# Side-chain edits in a nanobody against a cyanobacterial NUDIX hydrolase

A helical protein surface that mixes nonpolar and charged groups poses a chemical problem: a binder must cover the hydrocarbon while making up for any water it strips from the polar atoms nearby. The site examined here, on a NUDIX hydrolase from Cyanobacteriota, was of this kind. All structures and outcomes were computed, with each verdict resting on a prediction of the interface and none on an experiment.

Target sequence: MAKITTLSIPQSAVIPYRIQDGKLEILLITSSGGKRWIIPKGMIEIFMKPHDSAAKEAWEEAGVVGEVSETPIGTYSYKKSGCTFLVEVFALRVDTVFHHWPEAKIRKREWLSYKQAIKRIEESDLKQILLEFPLHIMSV

Starting nanobody (VHH) sequence: QVQLVESGGGLVRTGGSLRLSCAASGSILRANNVKWYRQAPGLQREWIATIDILDVTLYASSVEGRFTGSRENEETVYLYLNNLEPEDTAVYYCEVTDLRLRQSYWGQGTQVTVSS

This is the structural model for those sequences.
Amino acid sequence: MAKITTLSIPQSAVIPYRIQDGKLEILLITSSGGKRWIIPKGMIEIFMKPHDSAAKEAWEEAGVVGEVSETPIGTYSYKKSGCTFLVEVFALRVDTVFHHWPEAKIRKREWLSYKQAIKRIEESDLKQILLEFPLHIMSV
Amino acid sequence: QVQLVESGGGLVRTGGSLRLSCAASGSILRANNVKWYRQAPGLQREWIATIDILDVTLYASSVEGRFTGSRENEETVYLYLNNLEPEDTAVYYCEVTDLRLRQSYWGQGTQVTVSS
């Protein structure tokens, strides 16, 4: 007897952030088509933990490295080409911003205030994760 | 025990304005995001606004430009309702979710009625 289950393709992502002059800033990148602002994300690489895979995407897509959280701060799903993707979202405290990085020719990146980052993102579920973001990174 | 209390509802004409309040003692409002919902008769509850702990606000498209949320102090949050229309008639609720306890707290609601 076969069970029919909804299959979701796992991805992982990071919200790259820094505290600049006491203020929270978020790094966003353009999608590969250049029309939307997103966070770094990608398919979870074989033999990697989701948070390590997401940190690698941050390097490749956004040219940043730092300390990534081991526990996801949220998840969201989206549909593309008939598939459902489930994205685990991690926090990345950026230590270093590199001038040259693998996808620099196809991606723009921009540091935004926390408020501006929320307004720039189009995906509503990701906006909700961003609204909760300070509670995850500023609590002790 | 946590208690949220909404107030400020009432009957107004189309085009009118109201100020709703969400009040709670202690730090529950300051320490958490505050959300506003409404429920019209026969409809599902609708999220309409969030005021986060950094005072960033986000609104549902149905109310953006007409409603404004703000924190006034540690124990009170307001929702200003402007240019009200009959479709805004609903019971309005504030809500706080404490993520550490995984517990949602709701007020009892305040009725807003907009007449033609």

Residues were numbered sequentially along each chain, without an antibody numbering scheme. Each mutant was made from, and compared with, the baseline, meaning the best design up to that point.

## The CDR1 and CDR2 loops

The first mutant combined Ala31Trp in CDR1 with Asp52Trp in CDR2. Ala31 had only grazed target Leu135, whereas Asp52 had hydrogen-bonded to target Tyr114 and rested against both it and Leu131. The predicted effect on binding was a large impairment. The mutant could not be placed reliably on the target. An indole may have been too large for position 52, although the edits were not separated.

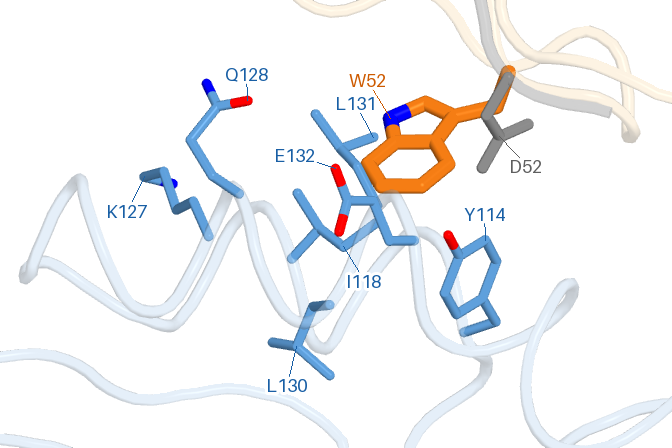
Asp52Trp, with the mutant laid onto the baseline pose near target Tyr114 and Leu131, showing the old side chain in gray, the new one in orange and target residues in blue. The close-ups each come from a single predicted structure, whose polar contacts are dashed; only those that persist from model to model count as bonds in the text.

Asn33Ile was paired with Val56Thr. Asn33 had formed a hydrogen bond to the backbone of target Leu131, and Val56 had lain against target Tyr114 and Lys115. Within the binder, these changes sharply decreased predicted affinity. No dependable binding geometry emerged. Either edit could have contributed, since an isoleucine side chain cannot hydrogen-bond and threonine brings a hydroxyl to a formerly nonpolar position.

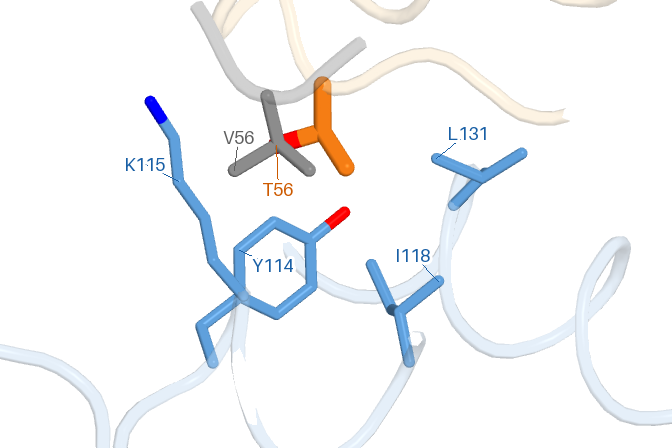
Val56Thr beside target Tyr114, Lys115, Ile118 and Leu131.

Asp52Arg and Val56Tyr replaced two neighbours of target Tyr114, which had also touched target Leu131 and Lys115, respectively. This mutant was expected to lose much of the baseline's affinity. Its orientation on the target was uncertain. Both new side chains were larger, so crowding around the target tyrosine was a plausible cause.

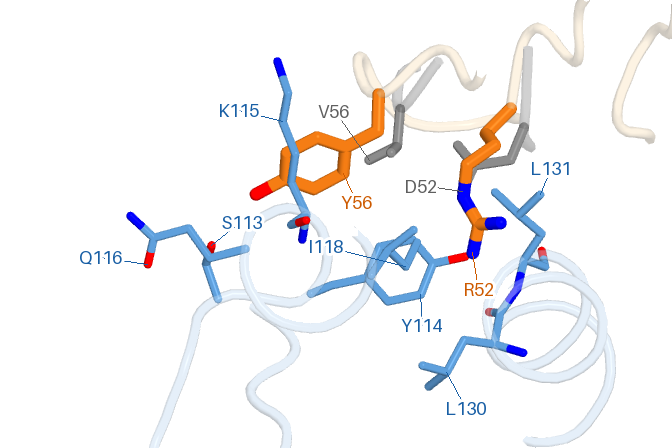
Asp52Arg and Val56Tyr, laid onto the baseline pose, near target Tyr114, Lys115 and Leu131.

Asn33Ser, made alone, shortened the side chain that had reached the backbone of target Leu131. Were the binder to take on this edit, the predicted result would be a loss of binding. The complex was not modelled with confidence. Serine, though polar, may have been too short to stand in for the amide.

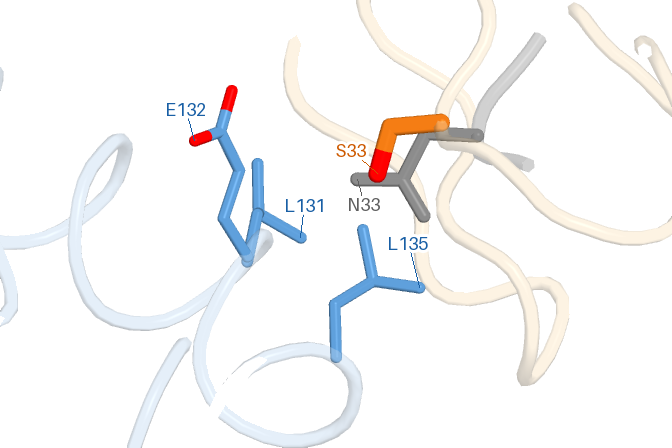
Asn33Ser facing target Leu131, Glu132 and Leu135.

Ile53Ser and Val56Phe altered CDR2, where Ile53 had covered target Pro134 and Leu135, and Val56 had met target Tyr114 and Lys115. The computed verdict was a severe impairment. No trustworthy arrangement was found. Serine may have given up useful nonpolar surface, the phenyl ring may have fitted poorly, or both.

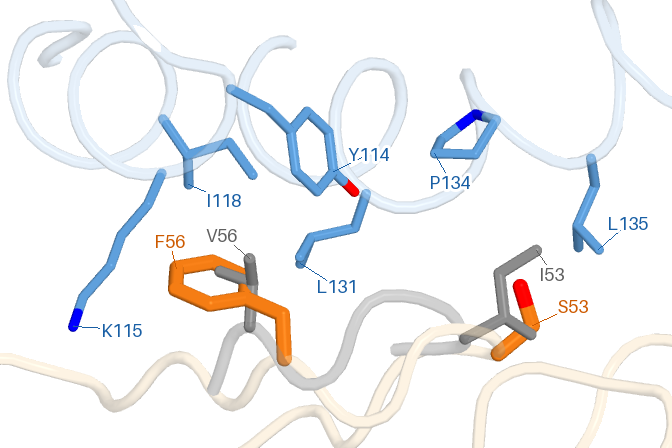
Ile53Ser and Val56Phe with target Tyr114, Lys115, Pro134 and Leu135.

Asp52Asn exchanged a carboxylate for an amide at the residue that had hydrogen-bonded to target Tyr114 and contacted Leu131. The change increased the binder's predicted affinity, and the mutant became the baseline. Asn52 kept the bond to Tyr114 and the contact with Leu131, and added a hydrogen bond to the Leu131 backbone. The likely explanation was that asparagine, at almost the same size, could donate to a backbone carbonyl and avoided burying a charge.

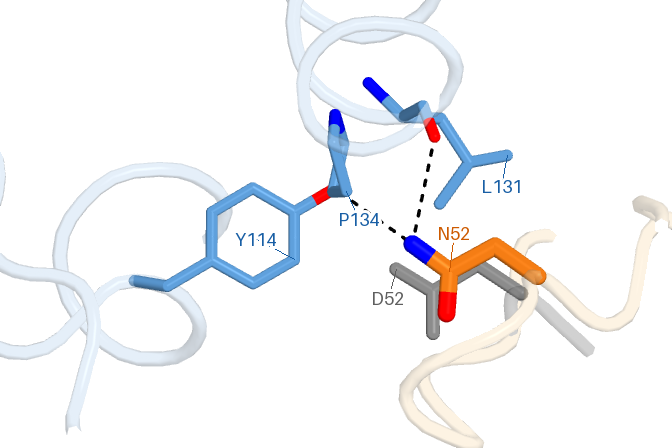
Asp52Asn among target Tyr114, Leu131 and Pro134.

Asn52Ile removed that amide, with its bonds to target Tyr114 and Leu131, while Leu58Phe enlarged a residue lying on target Lys127 and Leu131. The mutant was predicted to lose affinity heavily. Its contacts could not be assigned reliably. Loss of hydrogen bonding at position 52 was a reasonable explanation, but the new ring could also have interfered.

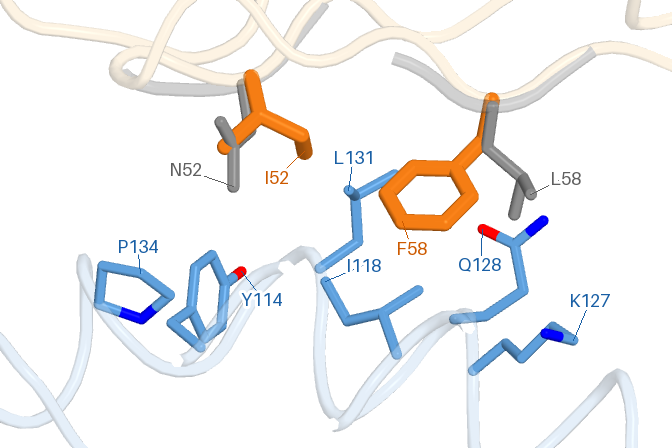
Asn52Ile and Leu58Phe, laid onto the baseline pose, near target Tyr114, Lys127 and Leu131.

Thr50Tyr replaced a small CDR2 residue that had sat against target Leu131. Had the binder adopted it, the expected result would have been a large loss of binding. No convincing complex was obtained. Because the edit stood alone, it suggested that the space beside Leu131 could hold a threonine but not a phenol ring.

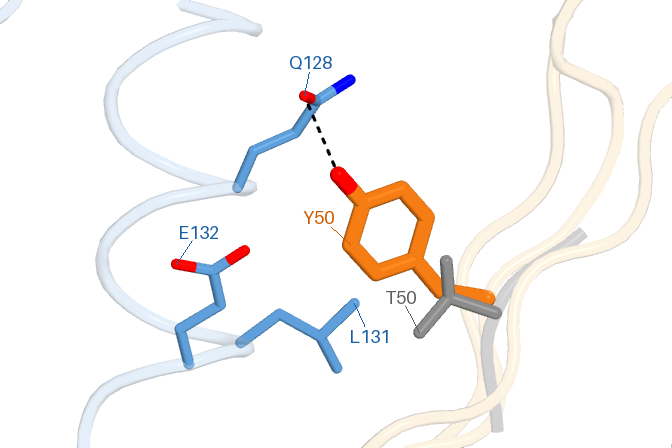
Thr50Tyr next to target Gln128, Leu131 and Glu132.

## CDR3 and the far end of CDR2

Thr97Asn and Leu99Phe were made together in CDR3. Thr97 had made no persistent target contact, and Leu99 had leaned on target Leu135. The predicted effect was an improvement, and both edits entered the baseline. Asn97 likewise lacked a steady partner, while Phe99 lay against target His136 as well as Leu135. The broader ring was the likelier contributor, though this pair alone could not establish that.

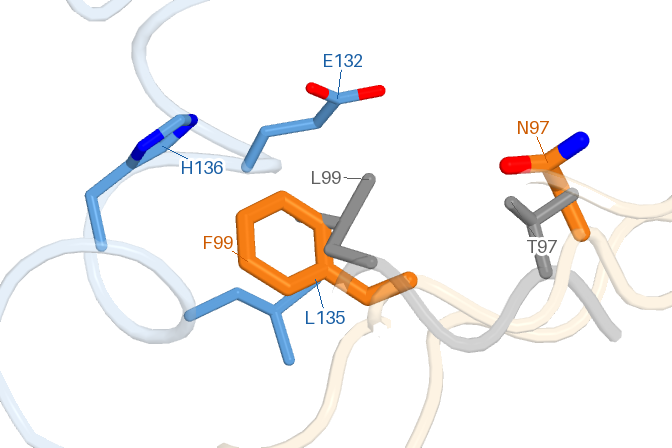
Leu99Phe and Thr97Asn with target Glu132, Leu135 and His136.

Asp55Asn and Thr57Ala changed two CDR2 residues that had not consistently touched the target. Together they raised the binder's modelled affinity and were carried forward. Asn55 still made no lasting contact and Ala57 merely brushed target Leu131, but binder Leu58 now also reached target Gln128. A small adjustment of the loop, or the removal of a charge, may have helped, and neither edit could be credited separately.

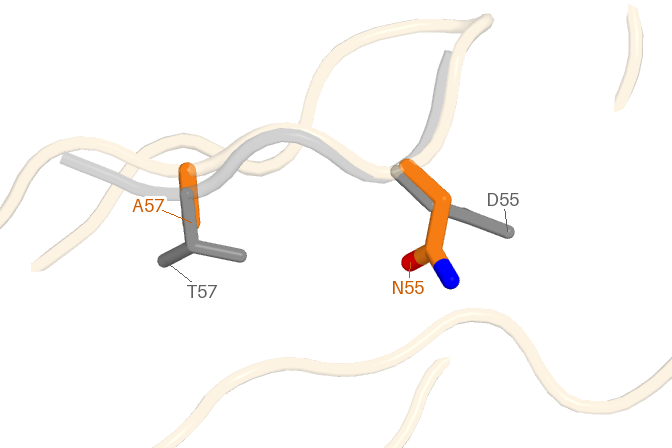
Thr57Ala and Asp55Asn, with no target residue close enough to be drawn.

Leu58Val shortened the side chain that now spanned target Lys127, Gln128 and Leu131. This mutant was predicted to lose affinity and was not retained. Val58 kept only the contact with Leu131. Hydrophobic character alone thus appeared insufficient, and leucine's extra length was probably needed to reach the lysine and glutamine.

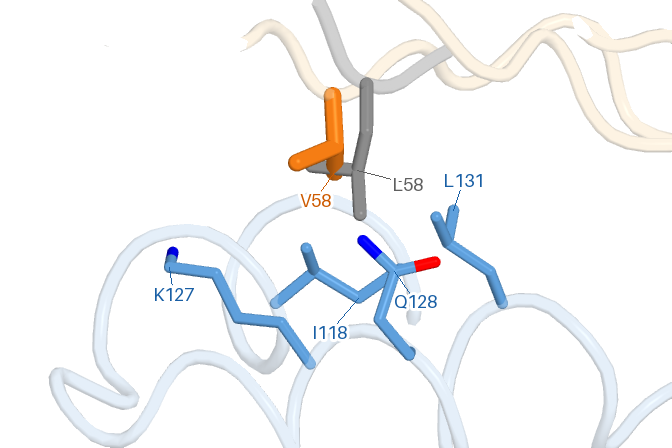
Leu58Val opposite target Ile118, Lys127, Gln128 and Leu131.

Phe99Leu restored the original residue in place of the ring that had covered target Leu135 and His136. Were the binder to revert in this way, the computed result would be weaker binding, so Phe99 stayed. Leu99 made only glancing contact with target Glu132, Leu135 and His136. With Asn97 still present, this reversal isolated the value of phenylalanine, which probably lay in its wider packing surface.

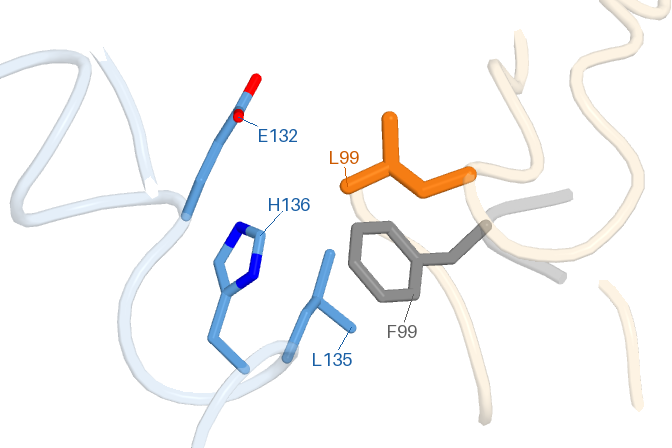
Phe99Leu beside target Glu132, Leu135 and His136.

## The flanks of target Leu131 and Leu135

Ala31Leu enlarged a CDR1 residue that had only skimmed target Leu135. The prediction was a probable wash, and the baseline kept alanine. Leu31 touched Leu135 just as lightly, which suggested that the position was too peripheral for the added hydrocarbon to be usefully buried.

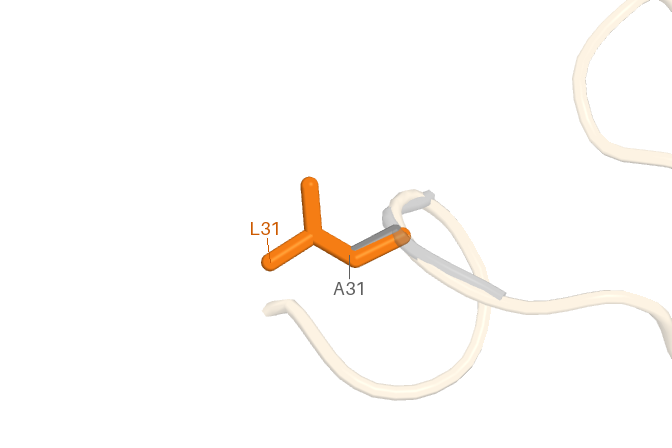
Ala31Leu, with no target residue near enough to be shown.

Asn33Pro was combined with Leu58Met. In this baseline, Asn33 had made only faint contact with target Leu131, Glu132 and Leu135, while Leu58 had rested on target Lys127, Gln128 and Leu131. The changes greatly decreased the binder's predicted affinity. Pro33 settled against Leu135 and Met58 retained Gln128 and Leu131, but the Lys127 contact disappeared, as did one between binder Leu54 and target Met138. Proline's backbone constraint may have shifted the loops, although methionine could have shared the responsibility.

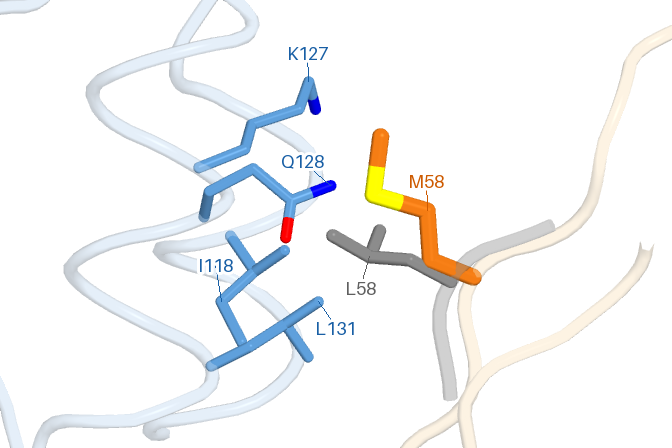
Leu58Met near target Ile118, Lys127, Gln128 and Leu131.

Ala57Phe and Leu58Glu replaced adjacent residues, the first marginally in contact with target Leu131 and the second seated on target Lys127, Gln128 and Leu131. The mutant was expected to lose a great deal of affinity. Glu58 formed a salt bridge with Lys127 and still met Leu131, but no longer Gln128, and Phe57 found no stable partner. Binder Asn33 regained its hydrogen bond to the Leu131 backbone, while binder Val56 lost contact with that residue. The new polar interactions apparently did not repay the lost packing and the cost of desolvating a carboxylate.

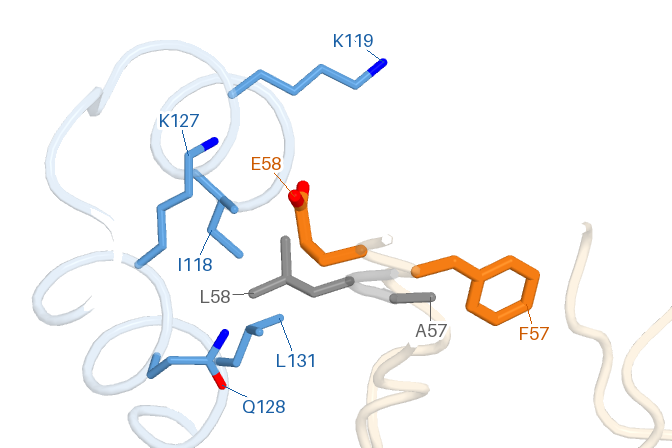
Leu58Glu and Ala57Phe with target Ile118, Lys127, Gln128 and Leu131.

Asn33Phe put a ring where the amide had lightly touched target Leu131, Glu132 and Leu135, and Leu58Ser cut back the side chain covering target Lys127, Gln128 and Leu131. Had the binder taken on both, the predicted result would have been a major loss of binding. The mutant had no well-defined position on the target. Crowding at position 33 and an unfilled space at position 58 were both plausible causes.

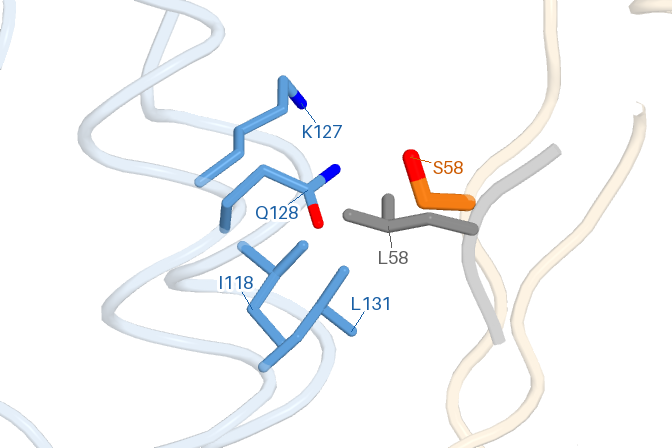
Leu58Ser facing target Ile118, Lys127, Gln128 and Leu131.

Val56Tyr and Phe99Tyr introduced phenols into CDR2 and CDR3. Val56 had contacted target Tyr114, Lys115 and Leu131, and Phe99 had contacted target Leu135 and His136. The modelled effect on binding was an impairment. Tyr56 exchanged Leu131 for target Ile118, while Tyr99 lay against target Leu135 and Ser139 and hydrogen-bonded to His136. Binder Asn33 gained a hydrogen bond to target Glu132 and firmer contact with Leu135. These additions did not explain the decline, although the lost contact with Leu131 may have mattered.

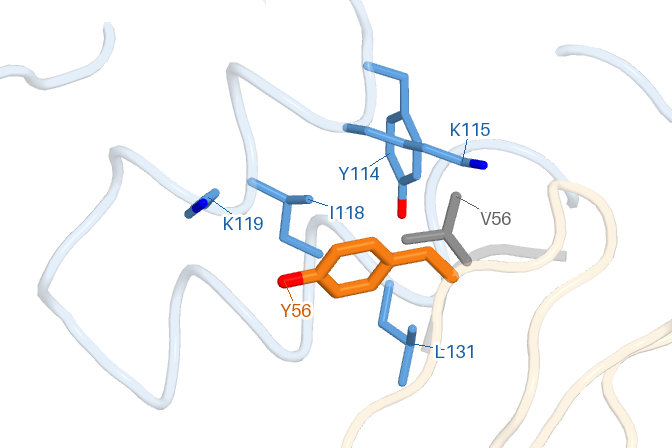
Val56Tyr among target Tyr114, Lys115, Ile118 and Leu131.

## The interface as a whole

The best design carried Asp52Asn, Asp55Asn, Thr57Ala, Thr97Asn and Leu99Phe. It was predicted to bind far better than the starting nanobody, and its interface was modelled with moderate confidence.

Final sequence: QVQLVESGGGLVRTGGSLRLSCAASGSILRANNVKWYRQAPGLQREWIATINILNVALYASSVEGRFTGSRENEETVYLYLNNLEPEDTAVYYCEVNDFRLRQSYWGQGTQVTVSS

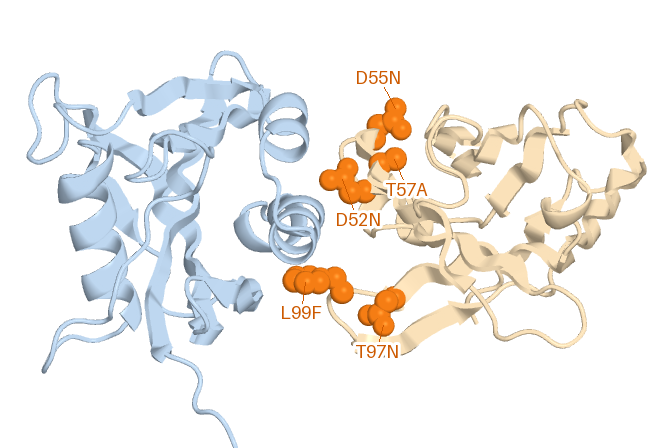
The final complex, with the target in pale blue, the binder in pale orange and the side chains that differ from the start as orange spheres.

The predictions favored a binder that surrounded target Leu131 with compact CDR2 side chains at positions 50, 52, 56 and 58. Single edits supported a neutral amide at 52, bonded to target Tyr114 and the Leu131 backbone, threonine over tyrosine at 50, and leucine over valine at 58, where it reached target Lys127 and Gln128. In CDR3, they supported phenylalanine over leucine at 99, against target Leu135 and His136.

Aliphatic residues completed the modelled interface, although none was edited alone: binder Ile53 on target Pro134 and Leu135, Leu54 on target Tyr114, Pro134 and Met138, and Val56 on target Tyr114, Lys115 and Leu131. Binder Asn33 was best kept despite its light final contacts, since every mutant that replaced it fared worse.

The predictions disfavored bulky residues at 50, 52 and 56, and short or charged ones at 58, with the caution that much of this evidence came from paired edits. Overall, they favored keeping the close fit around target Leu131 over trading it for an extra salt bridge or hydrogen bond.